# Side-chain swaps in a minibinder against a sugar fermentation stimulation protein homolog

The target was the sugar fermentation stimulation protein homolog from Alteromonadaceae.

Target sequence: MLKFESPLIEAVLIKRYKRFLADVELDNGELITVHCPNTGSMTNCAQPGWKVLLSKSANKKRKYAHTWELAINDDGHWIGINTNNANKIVKAALQQRKIIELAEYGQITPEYRVGESRIDFFMQADGMPDCYLEVKSMTLCENSLGLFPDSVTQRGTKHANELAELAKAGHKAVLLFCAQHSGILHFNIARHIDEKYAHAVSEAQKVGVEVICYGCNFSSDFIELAQSIPIAD

Starting binder sequence: DPYLYDLLDNLQHAIDQLAMRVIERDGAEAERLLAAHRRRNAGLHRRFLRRARRVGGREARDAARELASFEQEFMDFFFPDGVQ

A model of the two together, with the target as the first chain:
């Protein structure tokens, strides 16, 4: 599991702005500015008035000491805001062999370079093909349906095509969606948002790329990878 | 123009990767990482500028403005006192 060094601090979101910033109100009424560790669209993740959860850095040199880690929406669903956490959550789960499709892999190399590209995890086990794993954080949720992407993703399309080439070369290639929204019960590719990405993922699957999705359990103390999430019909 | 957009996306991604590396670093190490990032991505930035010149017009101006905005917001947050 990804453990926070201290329990997360509750606040209320006032606004997110300038990609890297958010203003929040602490329980004591104090208004502070915090680091927003998500430069994406954050569709349905950043509504003013929602409860948010903050980590506080021990690094005294940071101008803004707090990082926005989680949001809780009006339906009581927990949402992982920090895009850097998806790889940390998945790495911990890989080390604990909690991902059944990958449980045989004991050697894990994060941020592995393949040519001019970088894969999130390279994994090895005796007698197994080398495994190349890409992780995508998924926070878009429409009526319990998890969707990726929440905007057009040319980088995602490139990654799907690269995984397809690795699968054609005889390697194990895996695309894992880390569902960082506690309301997600099934998932699909958001074809209506990015048809090219949906096509690239479909073509990658035809040549052997495995597509899997896992949910998360959230608290103020930790985030851990939870159960696999089935593809929607 | 899909190639101009692809170059912009790659430059923005490189800034996102740099941000993840500098958030927990002290000032001297953060400055070294910024300098290394600029050297590593100089070629990509030159290709972006060349493509923008070929595309021209509003599309090129909008792409250049978007990159400059992203870079300025990054610098404002991570290097508010500038680079030494």
């Amino acid at each position: 599991m990804l453990k926070f060094e201290s329990p997360l601090i509750e606040a209320v979101l006032i606004k997110r702005y300038k990609r890297f910033l958010a203003d929040v109100e602490l329980d004591n009424g104090e208004l502070i500015t915090v680091h927003c560790p998500n430069t994406g669209s954050m569709t349905n993740c950043a509504q003013p008035g929602w409860k948010v959860l903050l980590s506080k850095s021990a690094n005294k040199k940071r101008k803004y000491a707090h990082t926005w880690e989680l949001a809780i929406n009006d339906d009581g669903h927990w949402i992982g805001i920090n895009t850097n956490n998806a790889n940390k959550i998945v790495k911990a789960a890989l080390q604990q062999r909690k991902i059944i499709e990958l449980a045989e892999y004991g050697q894990i190399t994060p941020e592995y370079r393949v040519g001019e590209s970088r894969i999130d995890f390279f994994m090895q086990a005796d007698g197994m093909p080398d495994c190349y794993l890409e992780v995508k954080s998924m926070t878009l949720c429409e009526n319990s349906l998890g969707l990726f992407p929440d905007s057009v993703t040319q980088r995602g399309t490139k990654h799907a095509n690269e995984l397809a080439e690795l699968a054609k070369a005889g390697h194990k290639a895996v695309l894992l969606f880390c569902a960082q929204h506690s309301g997600i019960l099934h998932f699909n590719i958001a074809r209506h948002i990015d048809e090219k990405y949906a096509h690239a993922v479909s073509e990658a699957q035809k040549v052997g790329v495995e597509v899997i999705c896992y949910g998360c359990n959230f608290s103020s103390d930790f985030i851990e990878l939870a159960q696999s999430i089935p593809i929607a019909d | 123009d899909p190639y101009l957009y692809d170059l912009l996306d790659n430059l923005q991604h490189a800034i996102d990767q740099l941000a993840m590396r500098v958030i927990e670093r002290d000032g001297a190490e953060a400055e070294r990482l910024l300098a290394a990032h600029r050297r590593r991505n100089a070629g990509l930035h030159r290709r972006f500028l060349r493509r923008a010149r070929r595309v021209g017009g509003r599309e090129a101006r909008d792409a250049a403005r978007e990159l400059a905005s992203f870079e300025q917001e990054f610098m404002d947050f991570f290097f508010p006192d500038g680079v030494q």

All structures and binding effects described here were computed, and none was measured.

## Mutant 1: isoleucine 23 to threonine, glutamate 24 to asparagine

In helix 1 of the starting binder, Ile23 lay against target His35 and Arg62, and Glu24 formed a salt bridge with that arginine. The double swap ranked lower, so the start remained the parent. The mutant could not be placed reliably. Losing hydrophobic bulk, negative charge or both may have hurt.

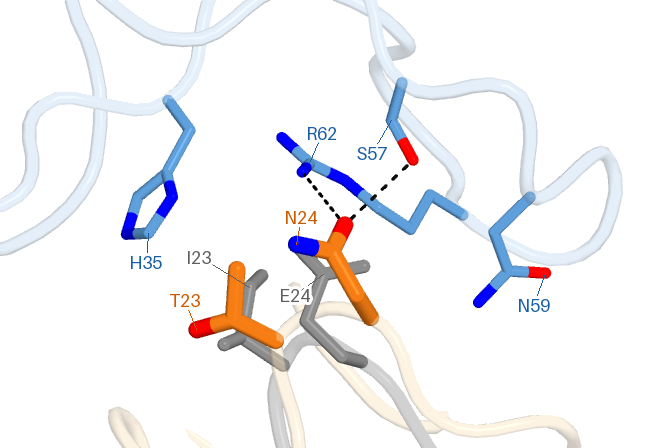
Isoleucine 23 to threonine and glutamate 24 to asparagine, with old side chains gray, new ones orange, and target His35, Asn59 and Arg62 blue. Throughout, dashed lines are the polar contacts of just the one model drawn; a bond that most other predictions lack is treated as absent in the text.

## Mutant 2: glutamate 73 to aspartate

Binder Glu73, in helix 3, touched target Lys18, Arg19 and Phe20 and paired with the arginine's charge. The modelled interaction became much stronger, and this mutant became the parent. Asp73 kept the salt bridge, while binder Asp76 gained one to target Lys18 and the backbone of binder Ser69 hydrogen-bonded to target Arg19. The shorter acid probably let the helix settle closer to this basic loop.

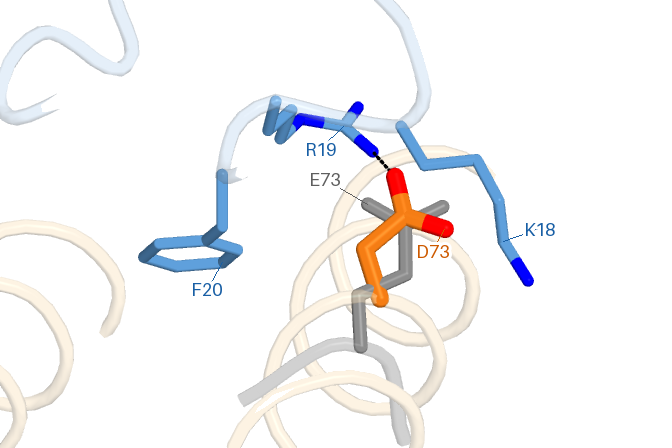
Glutamate 73 to aspartate, beside target Lys18, Arg19 and Phe20.

## Mutant 3: tyrosine 5 to phenylalanine, aspartate 73 to histidine

Binder Tyr5, in helix 1, grazed target Gln154, while Asp73 met the target's Lys18–Phe20 loop. The pair gave a large predicted loss, and no dependable pose emerged. Removing the charge facing target Arg19 seemed the likelier cause, though neither swap was tested alone.

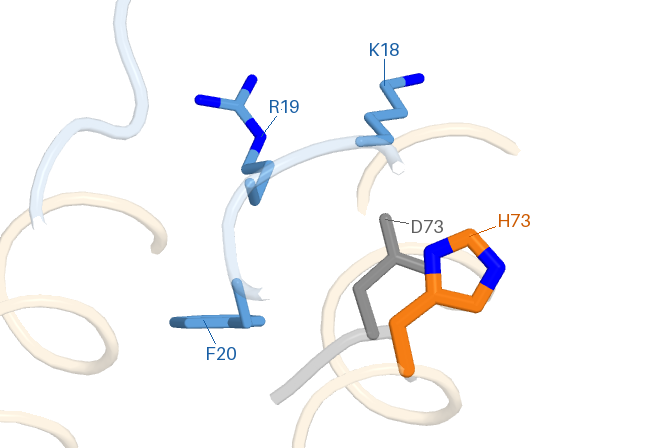
Aspartate 73 to histidine, with target Lys18, Arg19 and Phe20.

## Mutant 4: aspartate 9 to glutamate, arginine 25 to valine

In helix 1, binder Asp9 hydrogen-bonded to the backbone of target Arg155. Arg25, in a binder loop, only brushed target Asn59. The mutant ranked higher, and both swaps were carried forward.

Glu9 lay along target Thr153, Gln154 and Arg155, bonding to the backbone of the last two, whereas Val25 scarcely reached target Lys61. Binder Asp6 gained a salt bridge to target Lys158, and binder Glu24 lost a hydrogen bond to target Ser57. Glutamate's extra reach plausibly helped, but its share could not be separated from valine's.

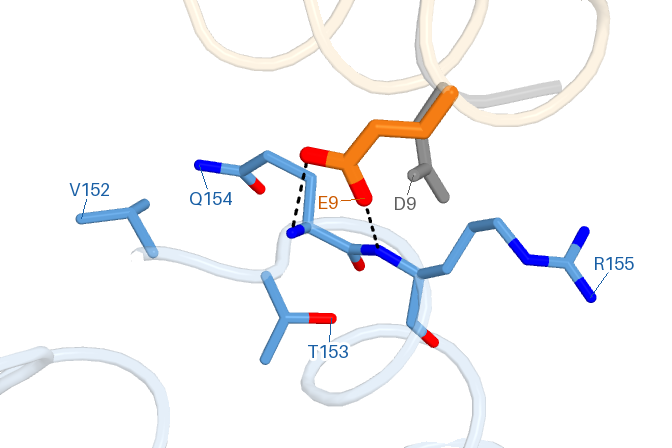
Aspartate 9 to glutamate, alongside target Thr153, Gln154 and Arg155.

## Mutant 5: glutamate 66 to alanine, phenylalanine 77 to leucine

On binder helix 3, Glu66 formed a salt bridge with target Arg19, and Phe77 rested against target Phe20, Leu21, His35 and Tyr64. The result was a predicted loss. Ala66 hardly met the arginine, and Leu77 lost target His35, though its backbone bonded to target Lys63. The missing salt bridge, the altered packing or both could have been responsible.

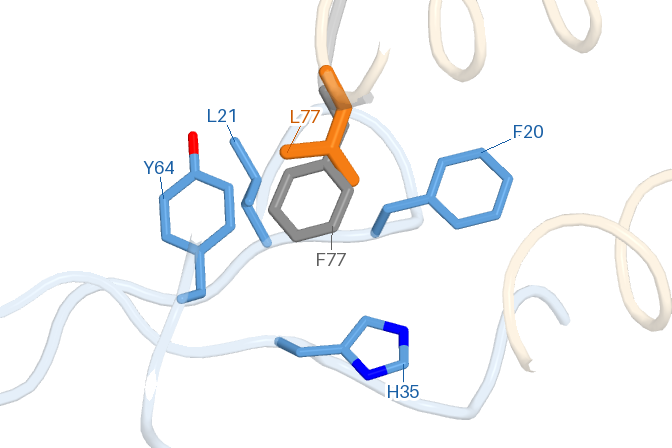
Phenylalanine 77 to leucine, among target Phe20, Leu21, His35 and Tyr64.

## Mutant 6: aspartate 73 to lysine

The parent's Asp73 touched target Lys18 and Phe20 and formed an ion pair with Arg19. With lysine there, the design ranked far lower. Its placement was uncertain, but a positive side chain would be expected to forfeit the ion pair and repel both basic target residues.

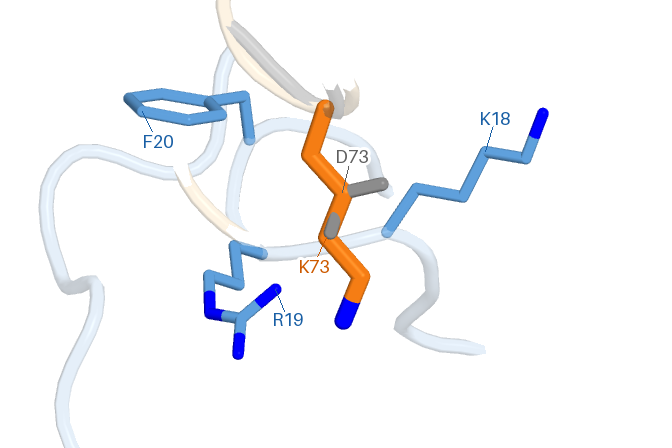
Aspartate 73 to lysine, overlaid on the parent's pose near target Lys18, Arg19 and Phe20.

## Mutant 7: aspartate 16 to leucine

Binder Asp16, in helix 1, sat against target Thr39 and hydrogen-bonded to it. This swap left the modelled interaction much weaker. Leu16 only skimmed target Thr39 and Thr83, and binder Asp6 lost its salt bridge to target Lys158. Leucine's side chain cannot accept a hydrogen bond, so the helix probably lost an anchor.

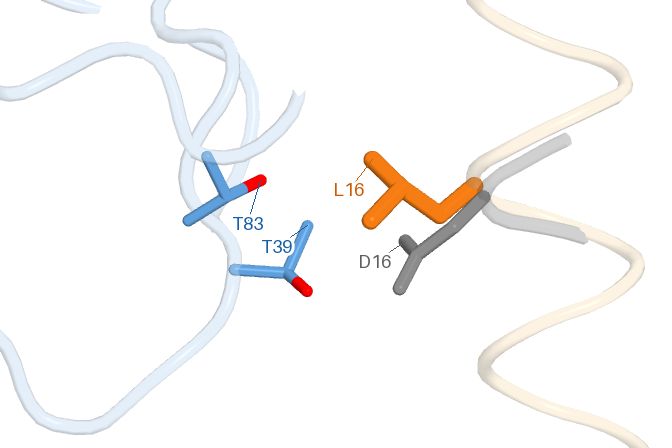
Aspartate 16 to leucine, near target Thr39 and Thr83.

## Mutant 8: histidine 13 to aspartate, glutamate 24 to aspartate

In helix 1, binder His13 leaned on target Arg155, while Glu24 hydrogen-bonded to target Asn59 and paired with Arg62. The mutant ranked below the parent. Asp13 made a salt bridge to target Arg155, but binder Asn10 lost its hydrogen bond there. Asp24 still touched target Arg62, without the salt bridge, and held Asn59 only through its own backbone. The new ion pair apparently did not repay these losses.

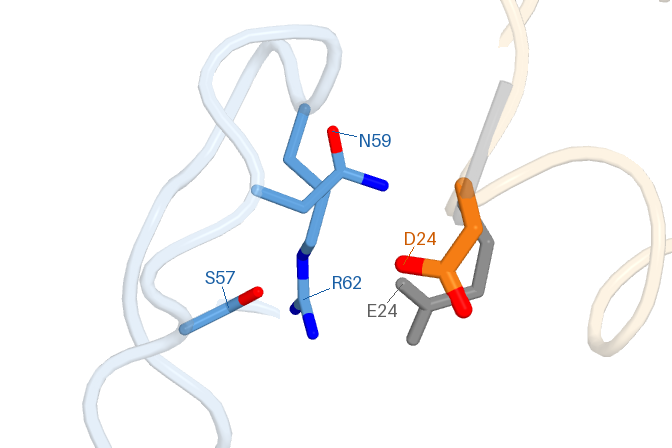
Glutamate 24 to aspartate, with target Ser57, Asn59 and Arg62.

## Mutant 9: glutamate 9 to aspartate, phenylalanine 74 to tryptophan

Binder Glu9 spanned target Thr153 to Arg155, and Phe74, in helix 3, contacted target Phe20. The modelled interaction weakened. Asp9 reached only target Arg155, though with a salt bridge, and binder Asn10 lost its bond to that residue. Trp74 stayed on target Phe20, but binder Phe78 came off it. Shorter reach or crowding by the larger ring may have contributed.

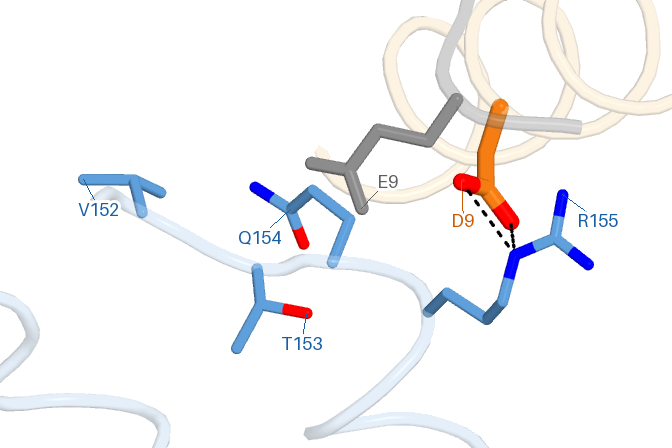
Glutamate 9 to aspartate, beside target Thr153, Gln154 and Arg155.

## Mutant 10: serine 69 to methionine

Ser69, in binder helix 3, hydrogen-bonded to target Arg19 through both side chain and backbone. A predicted loss followed the swap. Met69 kept neither bond and made only marginal contact, suggesting that a small hydroxyl group suited the arginine better than a long nonpolar chain.

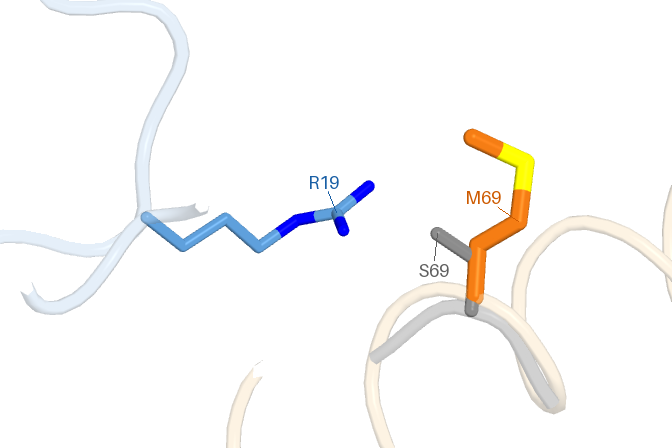
Serine 69 to methionine, next to target Arg19.

## Mutant 11: glutamate 9 to histidine

The parent's Glu9 touched target Thr153 and bonded to the backbone of Gln154 and Arg155. Histidine ranked lower, and it found no lasting contact with the target. Its ring probably could not replace a flexible carboxylate accepting hydrogen bonds at the start of a target helix.

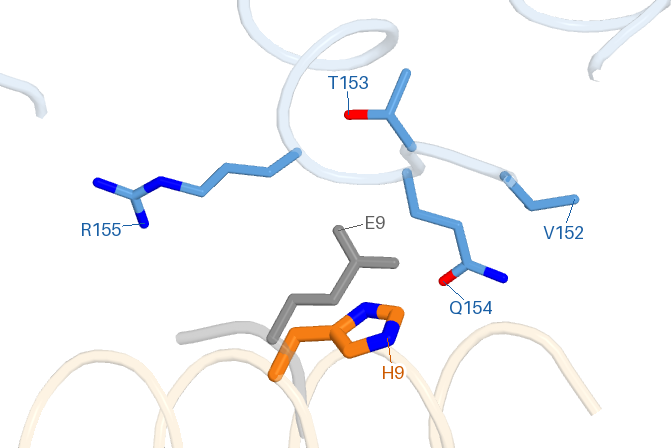
Glutamate 9 to histidine, near target Thr153, Gln154 and Arg155.

## Mutant 12: tyrosine 5 to phenylalanine, glutamate 24 to glycine

Binder Tyr5 just reached target Gln154, and Glu24 held target Asn59 and Arg62. The predicted loss was large. Phe5 settled against the glutamine, but Gly24 had no stable partner, and the bridge from binder Asp6 to target Lys158 disappeared. Glycine removed the acid and may have loosened the helix end, although a cost from Phe5 could not be excluded.

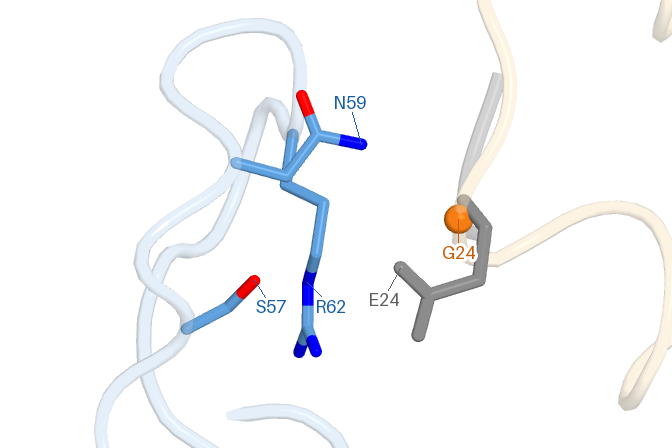
Glutamate 24 to glycine, with target Ser57, Asn59 and Arg62.

## Mutant 13: isoleucine 23 to tyrosine

In the parent, Ile23 rested on target Arg62. The modelled interaction got weaker with tyrosine. Yet Tyr23 touched target His35 and Arg62, bonded to that arginine through its own backbone, and hydrogen-bonded to target Thr67. These contacts did not explain the result.

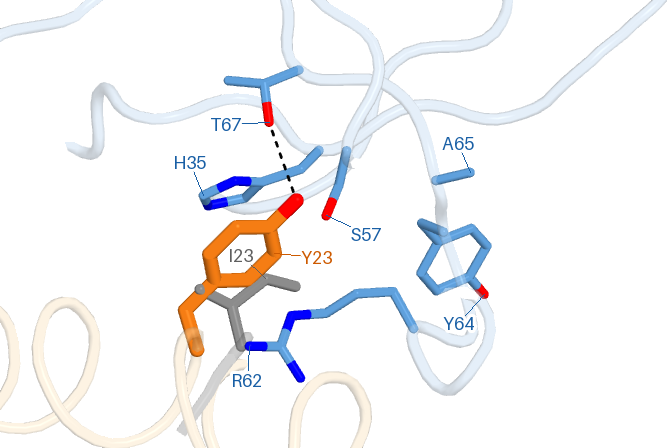
Isoleucine 23 to tyrosine, among target His35, Arg62, Tyr64 and Thr67.

## Mutant 14: aspartate 16 to leucine, methionine 20 to serine

Binder Asp16 bonded to target Thr39, and Met20, a helical turn along, covered target His35, Pro37 and Asn84. Together the swaps ranked far lower. Leu16 touched the threonine without a hydrogen bond, Ser20 hardly reached the asparagine, and binder Glu9 slipped off target Thr153 and Gln154. Leu16 alone had already caused a large predicted loss, so the effect of Ser20 remained unclear.

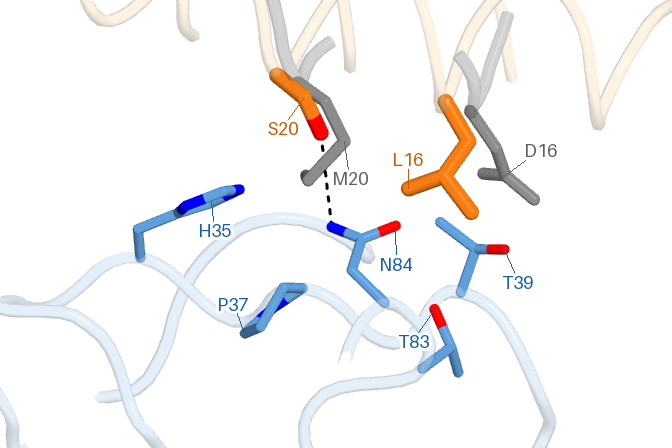
Aspartate 16 to leucine and methionine 20 to serine, facing target His35, Pro37, Thr39 and Asn84.

## Mutant 15: phenylalanine 77 to serine

The ring of binder Phe77 contacted target Phe20, Leu21, His35 and Tyr64. Serine brought a large predicted gain and was kept. Ser77 still touched target Phe20 and Leu21, and its backbone hydrogen-bonded to Tyr64. Binder Asp76, Phe78 and Pro80 gained packing against target Lys18, Tyr64 and Lys63, respectively. Removing the ring may have let the end of helix 3 sit closer, a fit for which leucine was perhaps still too bulky.

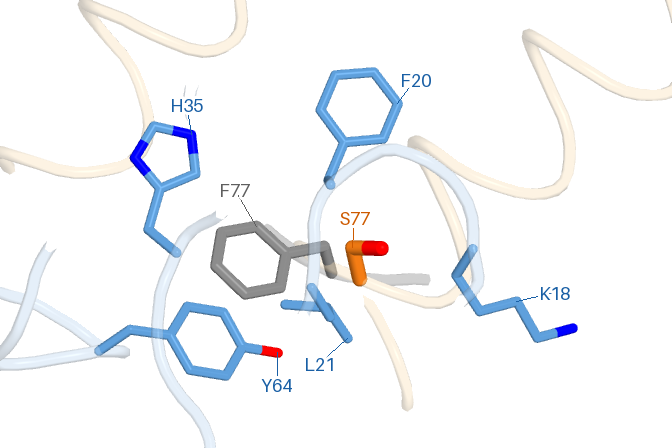
Phenylalanine 77 to serine, with target Lys18, Phe20, Leu21, His35 and Tyr64.

## The final design

Mutant 15 was the best design and ranked far higher than the start. It carried aspartate 9 to glutamate, arginine 25 to valine, glutamate 73 to aspartate and phenylalanine 77 to serine.

Final binder sequence: DPYLYDLLENLQHAIDQLAMRVIEVDGAEAERLLAAHRRRNAGLHRRFLRRARRVGGREARDAARELASFEQDFMDSFFPDGVQ

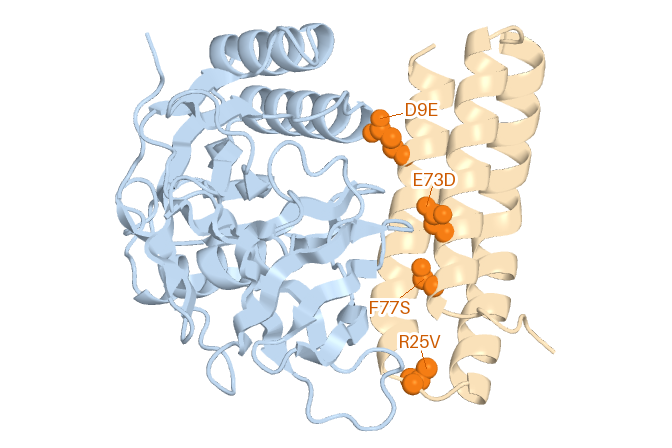
The final complex, with the target pale blue, the binder pale orange and side chains that differ from the start as orange spheres.

## What the predictions favored

On binder helix 3, the predictions favored small polar side chains: aspartate at 73 and serine at 69 facing target Arg19, and serine at 77 near target Phe20 and Tyr64. Binder Glu66 and Asp76 added salt bridges to the basic loop, while binder Phe70, Phe74 and Phe78 surrounded target Phe20, though none of these five was tested alone.

On helix 1, the preferred designs had aspartate at 16 for target Thr39, and the longer glutamate at 9 and 24, reaching the target's Gln154–Arg155 backbone and Arg62, respectively. The evidence at 24 came only from paired swaps. Binder Met20 and Ile23 supplied nonpolar packing near target His35.

The predictions argued against a positive charge at binder position 73, nonpolar replacements at 16 or 69, histidine at 9 and tyrosine at 23, even though that tyrosine added contacts.